The binder covers a largely helical surface of general odorant-binding protein 19a-like, from Acalyptratae flies, where acidic and basic side chains lie among small hydrophobic patches and adjoining loops. The binder is a nanobody, with three variable loops (CDR1, CDR2 and CDR3) on a supporting framework.

Target sequence: DLYTFIFSFPEVADGIKLGNIPDTKDVKCYINCVLEMMQTMKKGKFLLESSLKQIDLLMPDDYKDDYRAGLQTCKDAVNGIKNNCDAAYALLICIRGEIKRFIFP

Starting nanobody: EVQLQASGGGLVQAGGSLRLSCAASRSLFELRYMGWYRQAPGKQRELVASITSKGGTYYPDSVKGRFAISRDNAENTVYLQMNSLKPEDTAVYYCNTRDRDGESFWGQGTQVTVSS

All structures and binding outcomes here are in silico predictions, not measurements. Numbering runs sequentially along each chain and follows no antibody scheme. Every mutation is made in the binder, on the running best, which is initially the starting design.

Q: What happens on changing tyrosine 33 to asparagine in CDR1 and arginine 98 to glutamate in CDR3?

A: Predicted binding is far weaker, so the starting design stays. Tyr33 rests against the target's Ala77, Cys94 and Glu98, while Arg98 forms a salt bridge with target Asp76. The variant cannot be placed reliably. Losing the aromatic surface or bringing an acid near Asp76 could each be responsible.

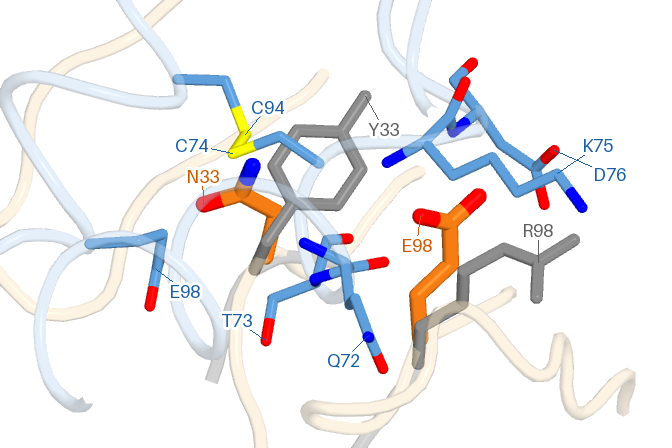
Tyrosine 33 to asparagine and arginine 98 to glutamate are overlaid on the earlier pose near target Asp76 and Glu98, with old side chains gray, new ones orange and target residues blue. These views use one predicted model apiece and draw its polar contacts as dashes; the text goes by what most predictions agree on, which may be fewer bonds.

Q: How about tyrosine 33 to tryptophan, with aspartate 101 to tyrosine in CDR3?

A: Predicted affinity increases, and both mutations enter the running best. Trp33 keeps the tyrosine's contacts, including a backbone hydrogen bond to target Glu98, and also reaches target Asp76, against which binder Arg98 stops packing. Binder Thr52 gains contact with target Ile93. Position 101 only grazes target Gln72 either way, so the larger ring is a plausible cause, though not an isolated one.

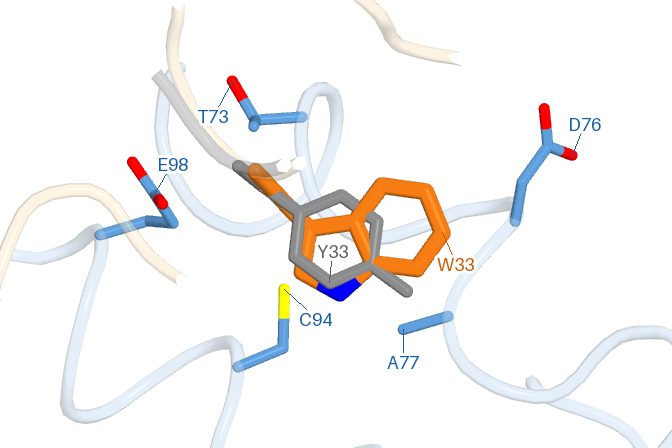
Tyrosine 33 to tryptophan is shown beside target Asp76, Ala77, Cys94 and Glu98.

Q: What follows from arginine 32 to methionine in CDR1 and threonine 57 to tyrosine in CDR2?

A: The pair is predicted to be severely damaging. Arg32 hydrogen-bonds to target Thr73 and pairs with the charge of target Glu98, whereas Thr57 merely brushes target Ile93. No dependable pose emerges. Methionine cannot replace those polar contacts, although the added bulk at 57 may also matter.

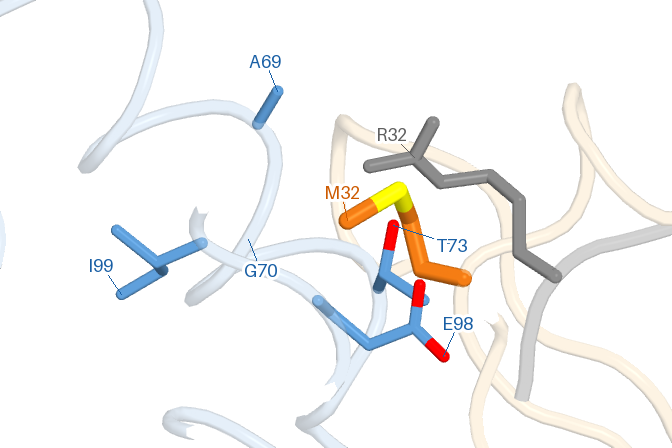
Arginine 32 to methionine is overlaid on the earlier pose near target Thr73 and Glu98.

Q: And arginine 98 to tryptophan with tyrosine 101 to serine?

A: Predicted affinity decreases sharply. Arg98 lies along the target's Gln72, Thr73 and Lys75 and bridges to Asp76, while Tyr101 makes little contact. The variant's placement is uncertain, but a rigid ring may fit poorly where a flexible chain lay.

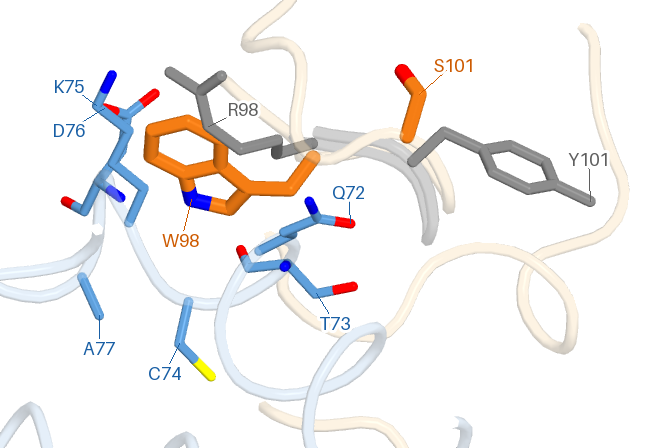
Arginine 98 to tryptophan and tyrosine 101 to serine are overlaid on the earlier pose near target Gln72 and Asp76.

Q: What comes of tyrosine 58 to lysine in CDR2 and serine 104 to glycine in CDR3?

A: Predicted binding is much weaker. Tyr58 covers the target's hydrophobic Ile81, Tyr89 and Ala90, and Ser104 hydrogen-bonds to target Asp76. The variant yields no convincing complex. A charge on that patch, the missing serine hydroxyl, or both could explain it.

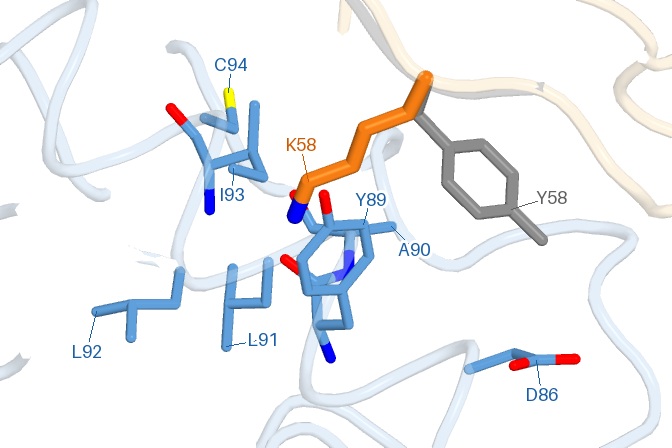
Tyrosine 58 to lysine is overlaid on the earlier pose near target Tyr89 and Ala90.

Q: What does lysine 54 to arginine do alone in CDR2?

A: It is predicted to be tolerated, leaving the running best unchanged. Lys54 hydrogen-bonds to the backbone of target Arg96 and Ile99. Arginine keeps the first bond, loses the second and leans on target Lys100, while binder Arg98 regains packing against target Asp76. The exchanges appear to balance.

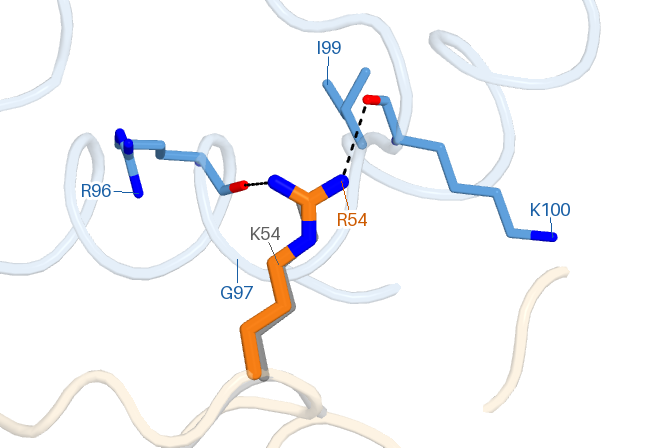
Lysine 54 to arginine is shown with target Arg96, Gly97, Ile99 and Lys100.

Q: How does the design fare with arginine 98 to phenylalanine and aspartate 99 to glutamate in CDR3?

A: A large decrease in predicted affinity follows. Phenylalanine cannot make the salt bridge to target Asp76, and lengthening Asp99 might disturb its backbone hydrogen bond to target Thr73. Without a trustworthy pose, the two effects remain conjecture.

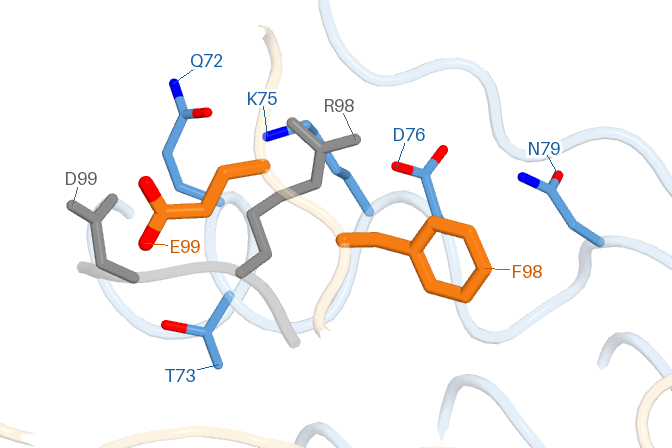
Arginine 98 to phenylalanine and aspartate 99 to glutamate appear near target Thr73, Lys75 and Asp76.

Q: What about arginine 32 to asparagine by itself?

A: Predicted binding is far weaker. No reliable pose is found, and here a single mutation is responsible. Short, neutral asparagine probably cannot reproduce arginine's reach to target Thr73 or its attraction to target Glu98, a reading that also fits the methionine trial.

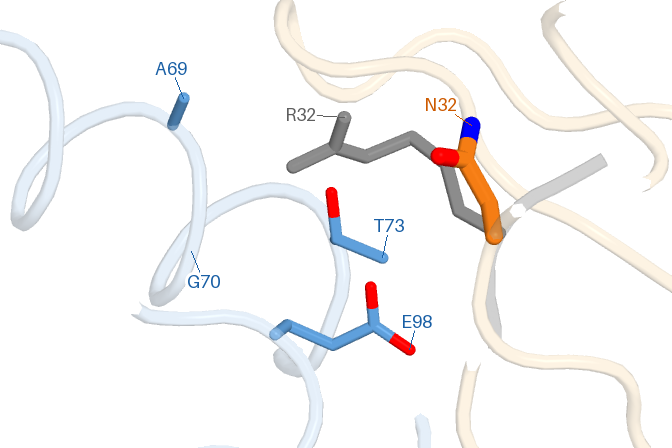
Arginine 32 to asparagine is shown near target Thr73 and Glu98.

Q: What is the effect of serine 53 to glycine and lysine 54 to aspartate in CDR2?

A: Together they are predicted to be very damaging. Ser53 hydrogen-bonds to target Glu98, and Lys54 donates hydrogen bonds to the target's backbone. Glycine has no hydroxyl and aspartate's side chain is no donor, which may be why the variant has no clear placement.

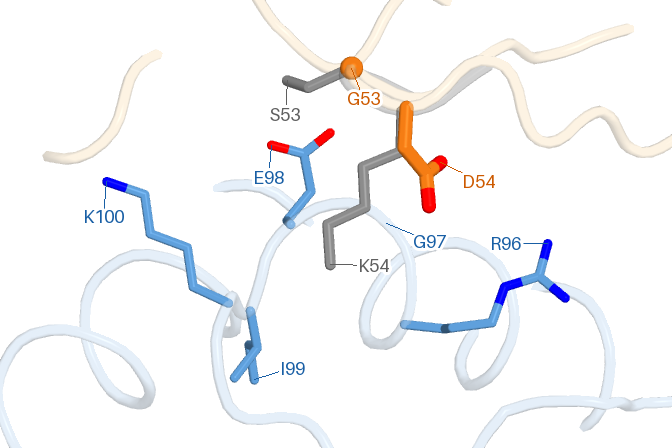
Serine 53 to glycine and lysine 54 to aspartate appear beside target Arg96, Glu98 and Ile99.

Q: How does aspartate 99 to asparagine turn out?

A: Predicted binding is stronger, and Asn99 joins the running best. Its backbone hydrogen bond to target Thr73 persists, while neighbouring Arg98 trades its salt bridge with target Asp76 for a hydrogen bond to the Thr73 backbone. Removing the charge may let the loop settle differently, but the contacts do not clearly explain the gain.

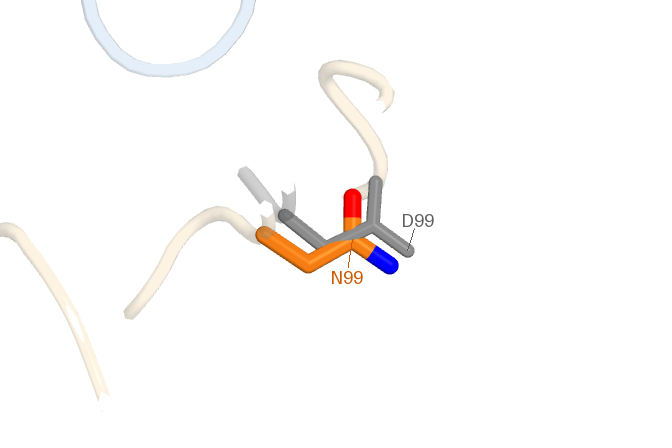
Aspartate 99 to asparagine is shown with no target residue near enough to draw.

Q: With Asn99 in place, what does lysine 54 to arginine do?

A: Predicted affinity is about level, and lysine stays. Arginine keeps both hydrogen bonds to the backbone of target Arg96 and Ile99, but brings its positive charge close to that of Arg96.

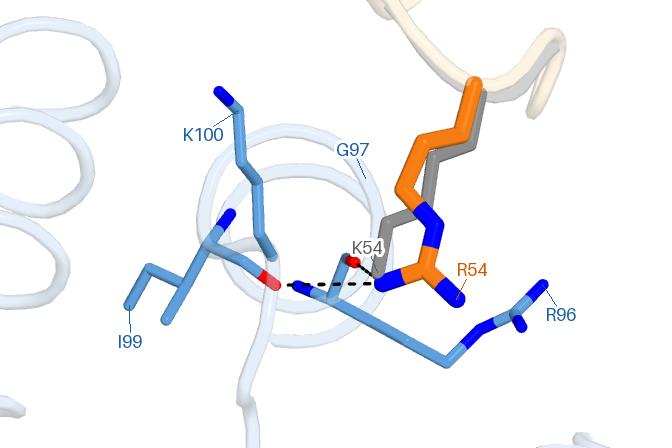
Lysine 54 to arginine appears beside target Arg96, Gly97 and Ile99.

Q: What happens with arginine 98 to alanine and tyrosine 101 to arginine?

A: The pair is predicted to be advantageous and is carried forward. Ala98 sits against target Thr73 and Lys75, while Arg101 scarcely reaches target Gln72. The binder's framework Tyr37 now hydrogen-bonds to the backbone of target Asp76 and touches target Asn79. Meanwhile binder Asn99 loses its bond to Thr73, and binder Arg100 its salt bridge to target Asp65. A small residue at 98 may let the surfaces fit more closely, though neither mutation is tested alone.

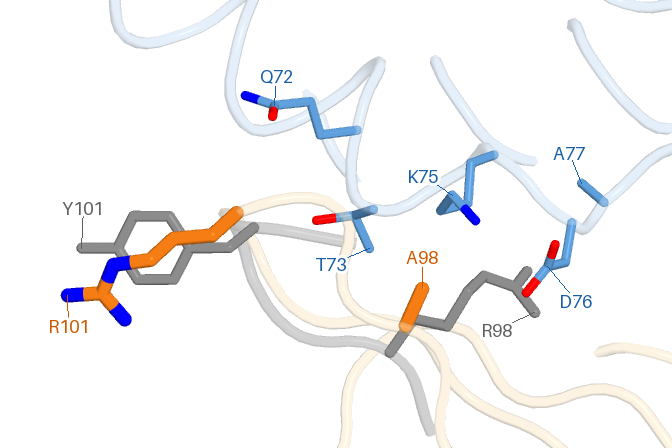
Arginine 98 to alanine and tyrosine 101 to arginine are shown near target Gln72, Thr73 and Lys75.

Q: And threonine 52 to proline with tyrosine 58 to methionine, both in CDR2?

A: Predicted affinity decreases greatly. The binder adopts a different pose: position 52 leaves the target's Ile93, Cys94 and Gly97 for Lys100, and position 58 leaves its hydrophobic patch for target Leu18 and Phe102. Proline may distort the loop, and losing the ring may remove an anchor.

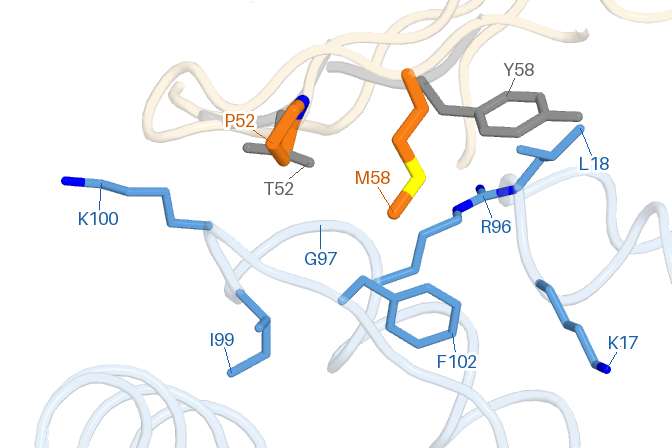
Threonine 52 to proline and tyrosine 58 to methionine appear near target Leu18, Lys100 and Phe102, with the earlier binder overlaid on the variant's pose.

Q: What follows from glycine 56 to serine and tyrosine 58 to tryptophan in CDR2?

A: Predicted binding is weaker, so neither is kept. Trp58 covers the same target residues as tyrosine, Ser56 only skims target Ile93 and Arg96, and binder Thr52 loses contact with Ile93. Extra bulk at either position may nudge the loop away.

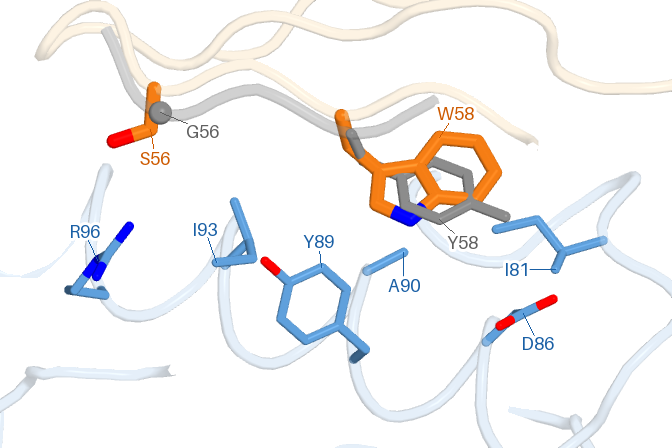
Glycine 56 to serine and tyrosine 58 to tryptophan are shown with target Ile81, Tyr89 and Ile93.

Q: How about lysine 54 to tyrosine, with arginine 100 to tyrosine in CDR3?

A: These are predicted to be highly damaging. Lys54 bonds to the target's backbone and Arg100 rests on target Ala69, but the variant's contacts cannot be assigned with confidence. Two flexible, positive side chains become rings, and either change could be at fault.

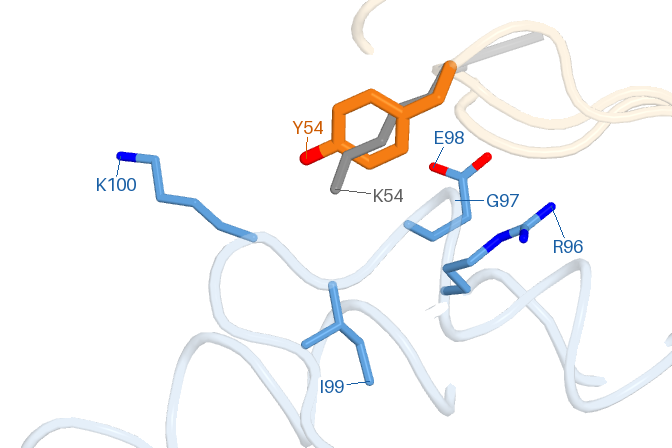
Lysine 54 to tyrosine is overlaid on the earlier pose near target Arg96 and Ile99.

Q: With Ala98 and Arg101 present, what does lysine 54 to arginine do?

A: Predicted binding is essentially unchanged, and the running best stands. Arginine still touches target Gly97 and bonds to the backbone of target Arg96, while its other backbone partner switches from Ile99 to Lys100. Either long, positive donor seems to suit this site.

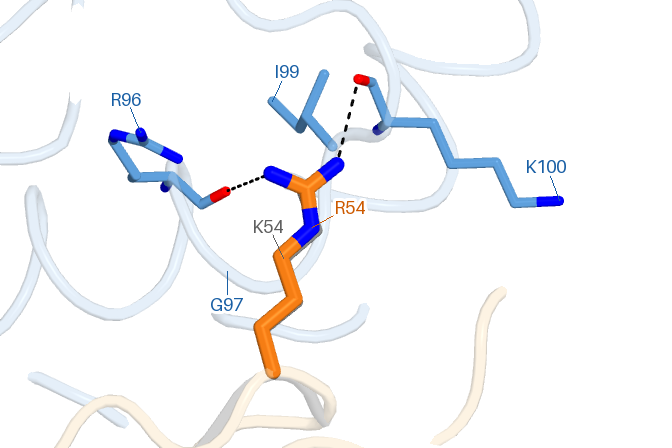
Lysine 54 to arginine is shown near target Arg96, Gly97 and Lys100.

The overall best carries tyrosine 33 to tryptophan, arginine 98 to alanine, aspartate 99 to asparagine and aspartate 101 to arginine. Its predicted binding is far stronger than that of the start, and its interface is modelled with confidence.

Final nanobody: EVQLQASGGGLVQAGGSLRLSCAASRSLFELRWMGWYRQAPGKQRELVASITSKGGTYYPDSVKGRFAISRDNAENTVYLQMNSLKPEDTAVYYCNTANRRGESFWGQGTQVTVSS

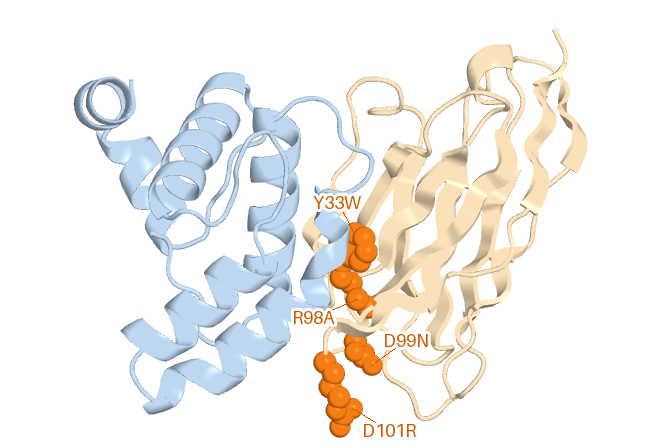
The whole final complex shows the target in pale blue and the binder in pale orange, with side chains that differ from the start as orange spheres.

The predictions favor a binder that surrounds target Glu98 with an arginine at 32, a large aromatic at 33 and a hydrogen-bonding serine at 53. Of these, only Arg32 is supported by a single mutation. They also favor lysine or arginine at 54 for the target's backbone around Arg96, threonine at 52 against target Ile93 and Cys94, and tyrosine at 58 on the target's Ile81, Tyr89 and Ala90. In CDR3, the preferred combination has a small residue at 98 and neutral asparagine at 99, with binder Asn96, Ser104 and framework Tyr37 hydrogen-bonding to target Asp76.

The predictions argue against removing Arg32 and, on the less certain evidence of paired mutations, against shrinking 33, placing acids or rings at 54 or 98, putting proline at 52, or replacing Tyr58.